# Fitting a minibinder to a G domain-containing protein

The binder covers a mostly helical patch on a G domain-containing protein from Bacillota, with a tryptophan at one end, a histidine at the other and strands alongside.

Target sequence: MKVINISGNPNTGKTTLLTMLRNQVSPLPNNRFEELTNEKRDFVGVYTIDPRISSEKSNDLGRTYKIAIITEGDSAWAIHKNLNVLEGLINHNQLETQEIKCLFFTSHRLWGKTKEDITKRLSQIFGQELDRYYYATTSVHEADSEAIWRQQKRDLMDLILKEIKFP

Starting 75-residue minibinder: QDDDEKEEKLFKFFNNIFKKALKEFKEAQKKGKGDVKKHSKKYLKFLKAFFKLDPSDFEKIKKKVESFFKDFKSV

Co-folded model of the target and the binder:
Amino acid sequence: MKVINISGNPNTGKTTLLTMLRNQVSPLPNNRFEELTNEKRDFVGVYTIDPRISSEKSNDLGRTYKIAIITEGDSAWAIHKNLNVLEGLINHNQLETQEIKCLFFTSHRLWGKTKEDITKRLSQIFGQELDRYYYATTSVHEADSEAIWRQQKRDLMDLILKEIKFP
Amino acid sequence: QDDDEKEEKLFKFFNNIFKKALKEFKEAQKKGKGDVKKHSKKYLKFLKAFFKLDPSDFEKIKKKVESFFKDFKSV
């Protein structure tokens, strides 16, 4: 299972990036498998991916799969809380963890014990080998236009969208 | 140091509580006694409430957990 960690300081567009990704892969709210949203527009969600969208050559015999997305991760508390919520959603819906091929989540820079504890929690939830991928968001300089900022996030979204491709 | 120790104790407390809630849900589903759909709806409400809680609001989190177990055992 791929675990994609979007790391960066607060207000570098981590939530915006993953919201763009969610809107790209699951644009219709009524078709989302499960999603919890708060008043700050952060969410924890599980989404069904049609293999025809992911790749023409790697169509896994027409089987669908799922991805999970967590947008709130500016503290160790938020990360752990949202991993607990995701575990609850998996069990509530009687999902097999092998159905989830990718997890996207946000964090600050992770080091030492905090990184180890999060890795341990991920292994406990999913019970399988984890392929860890790290992407960074950066601040936009004050002089940069909104268009530059938006294009930077779109380019990063297109890069991480390739991680949803079947193994 | 004291802030780090308090935060670690808070993580441990909430992780244990969440494990307990998950265990109670799984046991209720396995036994099949009572209204399985009612238990499932209550657990989802618990997850929604827990997701929306501010990390600094420990007493609200505690009350939500206590209310969950009270309601869940009464079904």

Binder helices 1 and 2 lie along the target from W77 to H92, and helix 2 also reaches the strands around target L36. Every structure and binding outcome here comes from computation, not measurement. Each candidate makes one or more replacements in the running best, initially the starting binder.

## 1. K48→R

Does K48→R in helix 2 make binding stronger, weaker or no different?

Result: Weaker, by prediction. Both side chains are positive and rest against target L36, so the contacts do not explain the loss. K48 stays.

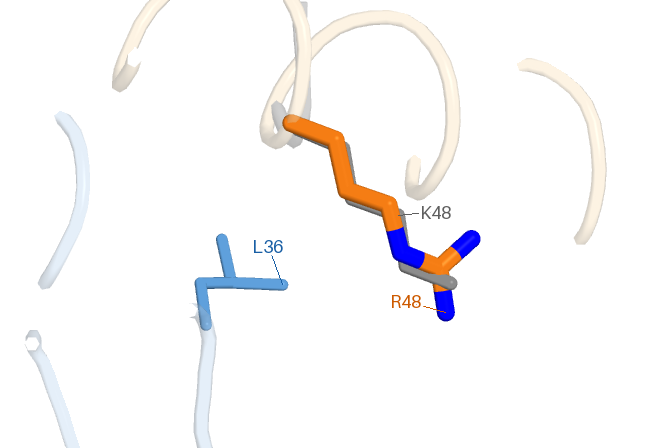
K48→R beside target L36, with the old side chain gray, the new one orange and target residues blue. The close-ups each come from a single predicted structure, whose polar contacts are dashed; the discussion ignores those that don't recur across predictions.

## 2. L44→P

Is L44→P in helix 2 harmful or helpful to the complex?

Result: Very harmful to predicted binding, so L44 stays. Proline still touches target H92, but binder S40 loses its backbone hydrogen bond to that residue. Binder K26 also loses its hydrogen bond to target N91, and binder F11 leaves target A76. Proline lacks the amide hydrogen a helix relies on and probably distorts this one.

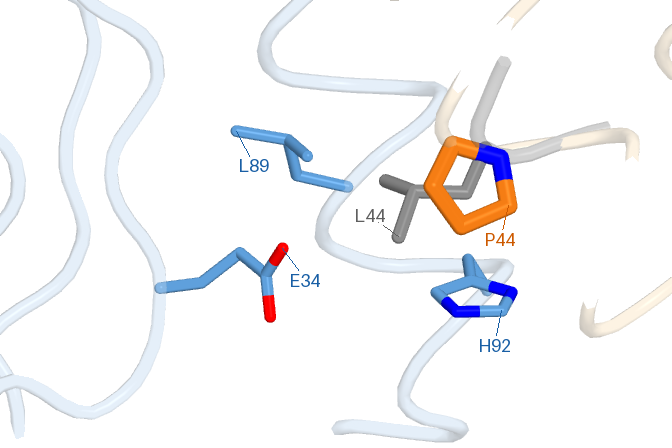
L44→P with target E34, L89 and H92.

## 3. F51→V

Is F51→V in helix 2 likely to hurt the interaction?

Result: No, it is predicted to help, and becomes the running best. Phenylalanine contacts a broad patch, including target L36, N38, V44, N82 and V85. Valine keeps the L36 contact and the backbone hydrogen bond to target K81, while binder L53 gains its own to K81. The smaller side chain may let the neighbouring loop settle closer.

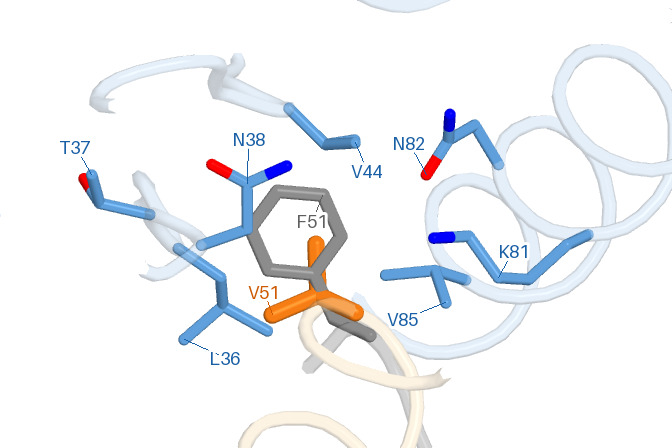
F51→V among target L36, N38, V44, K81 and V85.

## 4. Q29→R

How does Q29→R in helix 1 affect recognition of the target?

Result: Predicted recognition is essentially the same. Glutamine only grazes target Q94, whereas arginine lies against it and hydrogen-bonds to the backbone of target N91. The added contacts bring no clear gain, and Q29 stays.

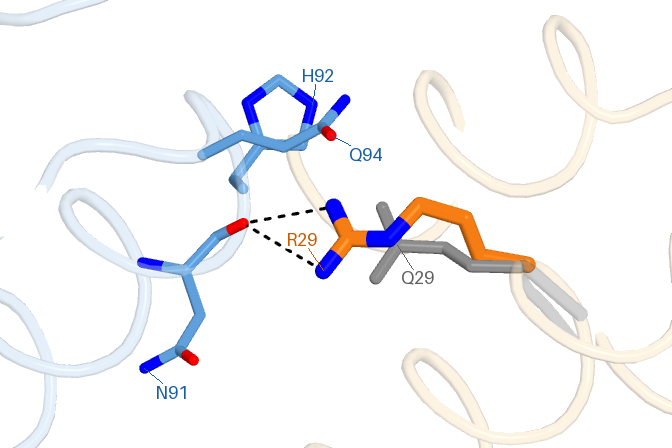
Q29→R near target N91, H92 and Q94.

## 5. F14→A + F18→Y + Q29→H + D54→L

Where does F14→A + F18→Y + Q29→H + D54→L belong: stronger binder, weaker binder or no change?

Result: A weaker binder in the model, so none is kept. In helix 1, Y18 gains hydrogen bonds to target E87 and the backbone of N84 and G88, but leaves V85. Binder A14 still touches target W77, H29 has no steady partner, and loop residue L54 hardly reaches the target. Burying a hydroxyl may cost more than its bonds repay, though no replacement is isolated.

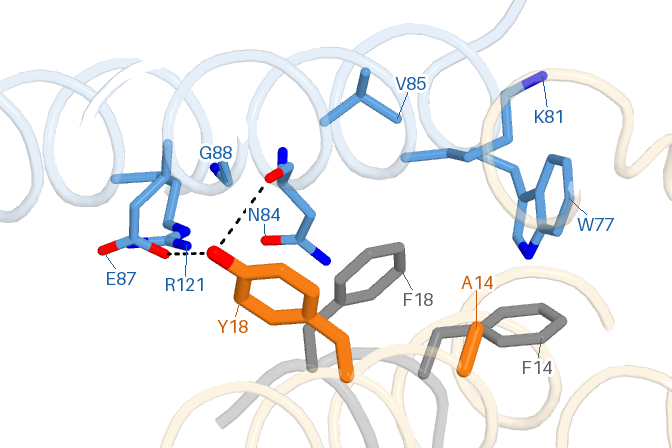
F18→Y and F14→A with target W77, N84, V85, E87 and G88.

## 6. F14→A + K42→A + F50→Y + K52→R

Does F14→A + K42→A + F50→Y + K52→R harm or help the complex?

Result: It helps predicted binding, and all four enter the running best. In helix 2, F50 only brushes the target, but Y50 sits against K81, N84 and V85 and hydrogen-bonds to N84. R52 keeps lysine's contact with target N38 and adds a salt bridge to E39. Binder A14 gives up target W77, and position 42 has no steady contact either way. The new polar bonds plausibly contribute, but the credit belongs to the set.

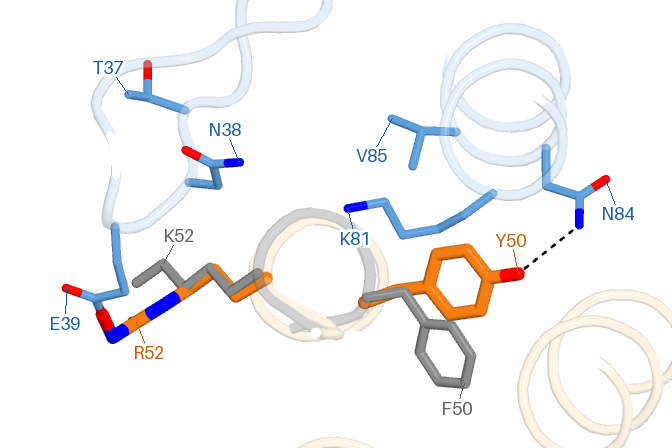
K52→R and F50→Y with target N38, E39, K81, N84 and V85.

## 7. F11→L + A14→I + S40→A + L44→F

Would F11→L + A14→I + S40→A + L44→F hurt the interaction?

Result: No, it is expected to stay about level, and the running best stands. L11 keeps target W77 and H80, I14 gains W77 and K81, and F44 reaches beyond H92 to E34, L36 and L89. Without serine's hydroxyl, A40 retains only the backbone hydrogen bond to target H92. Gains and losses may cancel.

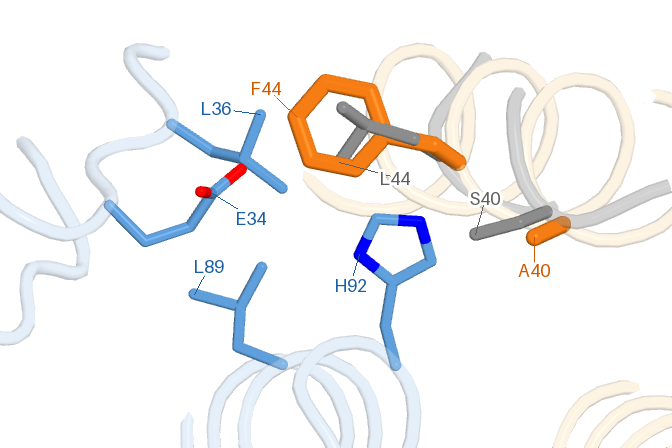
L44→F and S40→A with target E34, L36, L89 and H92.

## 8. Q29→R

What does Q29→R do to recognition in the current running best?

Result: Modelled recognition again hardly changes. Glutamine now hydrogen-bonds to target Q94, and arginine trades that bond for simple contact. The bond appears dispensable, but Q29 stays.

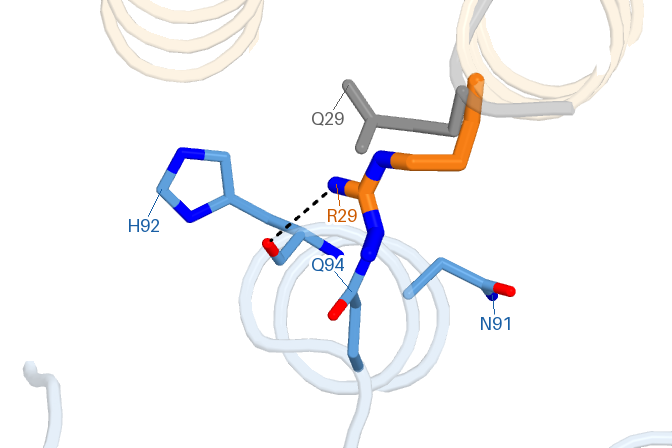
Q29→R beside target N91, H92 and Q94.

## 9. E7→V

Does E7→V in helix 1 give a stronger binder, a weaker one or no change?

Result: No real change is predicted, so E7 stays. Glutamate rests on target W77, which the shorter valine scarcely reaches. This particular contact probably contributes little.

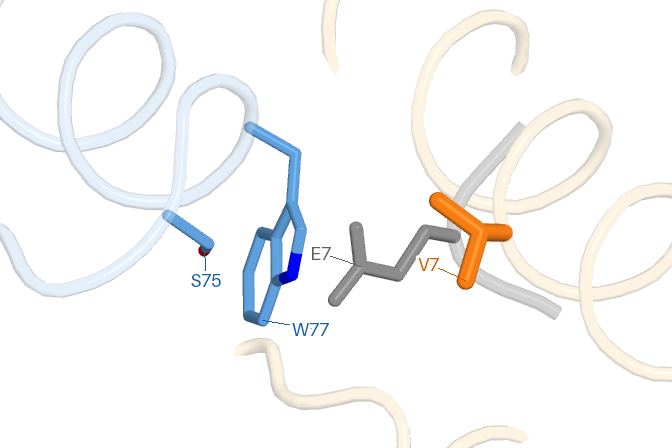
E7→V near target S75 and W77.

## 10. K20→E + E27→K + Y43→F + Y50→L

Is K20→E + E27→K + Y43→F + Y50→L helpful or harmful?

Result: Harmful to computed binding, and the set is dropped. Binder positions 20 and 27 have no steady target contacts, and F43 preserves tyrosine's contacts with target G88 and H92. L50 keeps only target V85, losing K81 and N84 along with the hydrogen bond. That makes Y50→L the likeliest cause, although it is not tested alone.

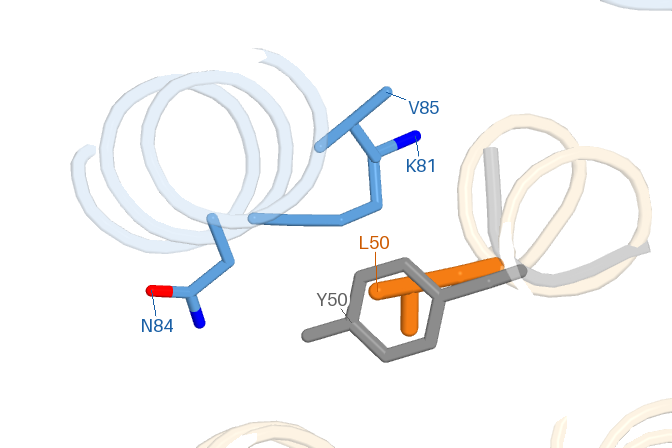
Y50→L with target K81, N84 and V85.

## 11. L10→S + K26→E + Y43→D + P55→R

Is L10→S + K26→E + Y43→D + P55→R likely to hurt the interaction?

Result: Yes, severely, by prediction, so none is kept. In the running best, L10 and P55 lie against target W77, Y43 covers target G88 and H92, and K26 grazes target N91. The candidate cannot be placed reliably, so its contacts are unknown. Swapping nonpolar and aromatic packing for polar or charged groups may undermine both ends of the interface.

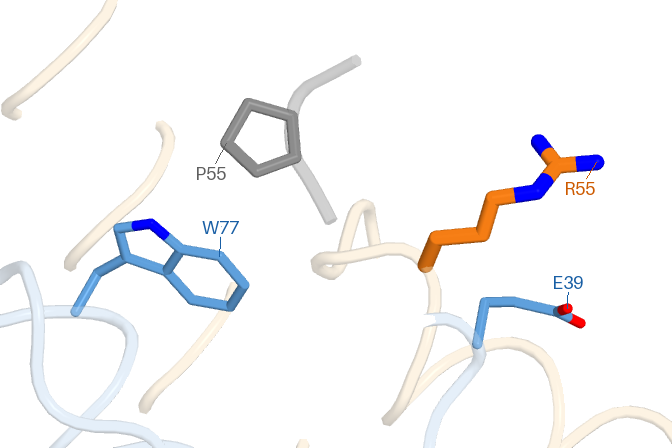
P55→R near target E39 and W77, with the candidate overlaid on the earlier design's pose.

## 12. L22→M + Q29→H + R52→Q + P55→M

How does recognition respond to L22→M + Q29→H + R52→Q + P55→M?

Result: It looks much the same in the model, and the running best stands. M22 keeps target E87 and N91, H29 still hydrogen-bonds to target Q94, and M55 loses target W77. Q52 exchanges the salt bridge for hydrogen bonds to the backbone of target T37 and E39, suggesting that a neutral polar group can serve here.

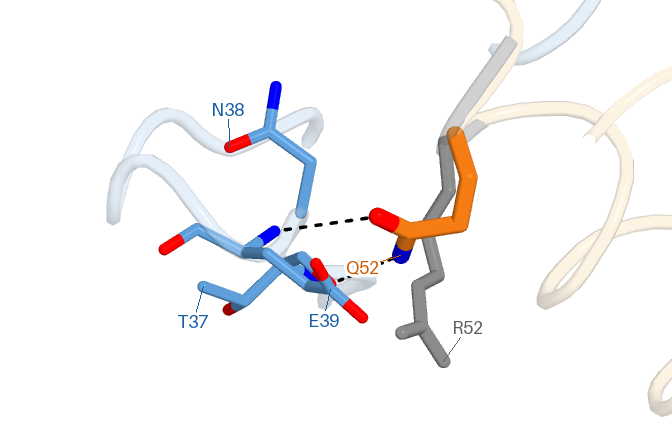
R52→Q with target T37, N38 and E39.

## 13. E66→K

Is the binder stronger, weaker or unchanged with E66→K in helix 3?

Result: Predicted to be weaker, so E66 stays. Neither residue has a steady target contact, yet binder Q29 loses its hydrogen bond to target Q94. A like-charge pairing of binder D54 with target E72 also disappears, which ought to help. The charge reversal may act indirectly, as these contacts offer no clear explanation.

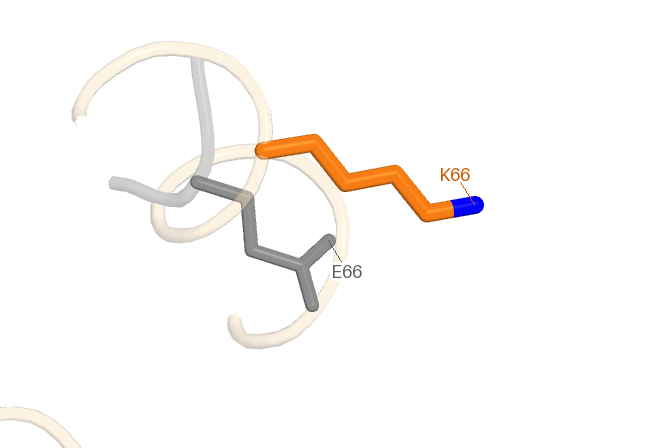
E66→K, with no target residue close enough to draw.

## 14. K26→Q

Does K26→Q in helix 1 help or harm the complex?

Result: Neither; the prediction is roughly neutral, and K26 stays. Both residues only skim target N91, so the charge seems to matter little. Binder V51 loses contact with target L36 at no evident cost.

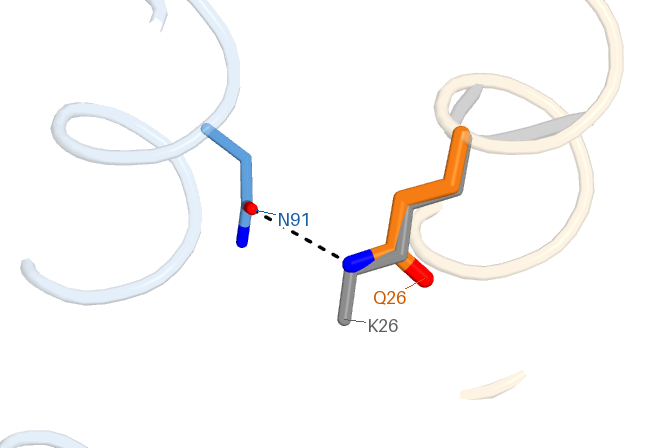
K26→Q beside target N91.

## 15. L44→I

Would L44→I in helix 2 hurt the interaction?

Result: No, predicted binding is about the same, and L44 stays. Isoleucine keeps target H92 and adds L36, which binder V51 lets go. This tolerance supports the inference that proline's problem here lies in the backbone.

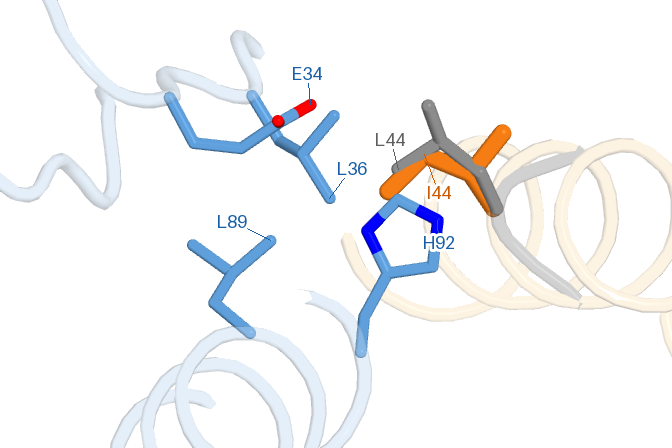
L44→I with target E34, L36, L89 and H92.

## 16. L44→E + R52→H + L53→E + P55→L

What is the effect of L44→E + R52→H + L53→E + P55→L on recognition?

Result: Predicted recognition suffers greatly, and none is kept. E44 gains a hydrogen bond to target H92, and L55 still touches target W77. However, H52 loses the salt bridge to target E39, E53 the backbone bond to target K81, and binder D54 its salt bridge to target K40. Two new acids near nonpolar surface and a disturbed loop may share the blame.

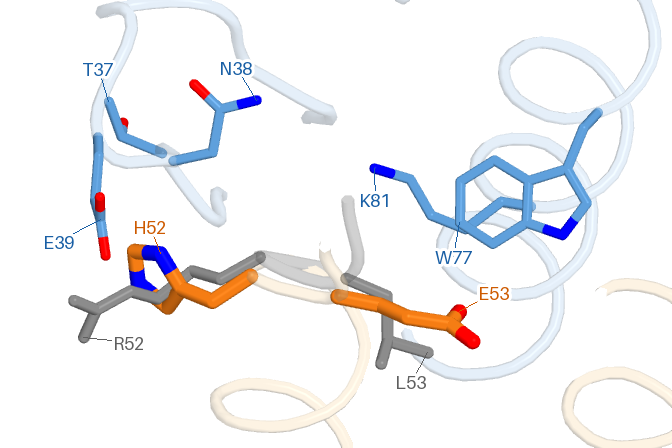
R52→H and L53→E with target N38, E39, W77 and K81.

## What this target wants from a binder

The overall best is candidate 6, which carries F14→A + K42→A + F50→Y + F51→V + K52→R. It is predicted to bind far better than the start, with a confidently modelled interface.

Final sequence: QDDDEKEEKLFKFANNIFKKALKEFKEAQKKGKGDVKKHSKAYLKFLKAYVRLDPSDFEKIKKKVESFFKDFKSV

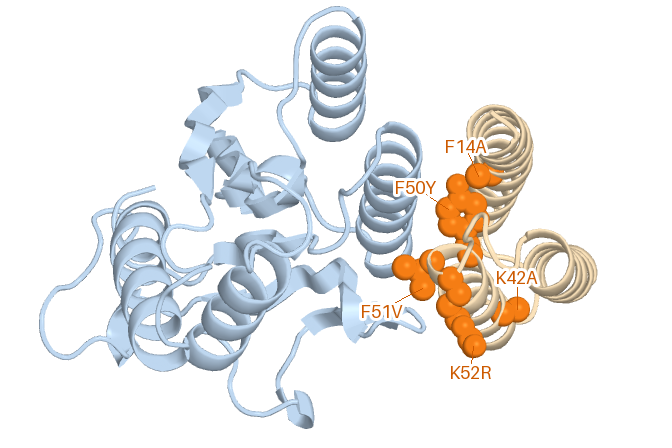
The final complex, with the target pale blue, the binder pale orange and side chains that differ from the start as orange spheres.

The predictions favor nonpolar and aromatic cover along the target helix. Binder L10, F11 and P55 surround target W77, while F18, L22, F25, Y43, L44 and L47 cover the target from N84 to H92. Position 44 accepts leucine, isoleucine or, in one combination, phenylalanine.

Both gains involve the end of helix 2. Valine is favored over phenylalanine at 51, with the backbones of 51 and 53 bonding to target K81. Grouped replacements point to tyrosine at 50, facing target N84, and a hydrogen-bond donor such as arginine or glutamine at 52, facing target E39.

Binder positions 7, 26 and 29 tolerate their single replacements without gain. The predictions disfavor proline at 44, arginine at 48, lysine at 66, and combinations that put acids at 43, or at 44 and 53. They favor intact helices and a close fit beside target K81 over simply adding contacts.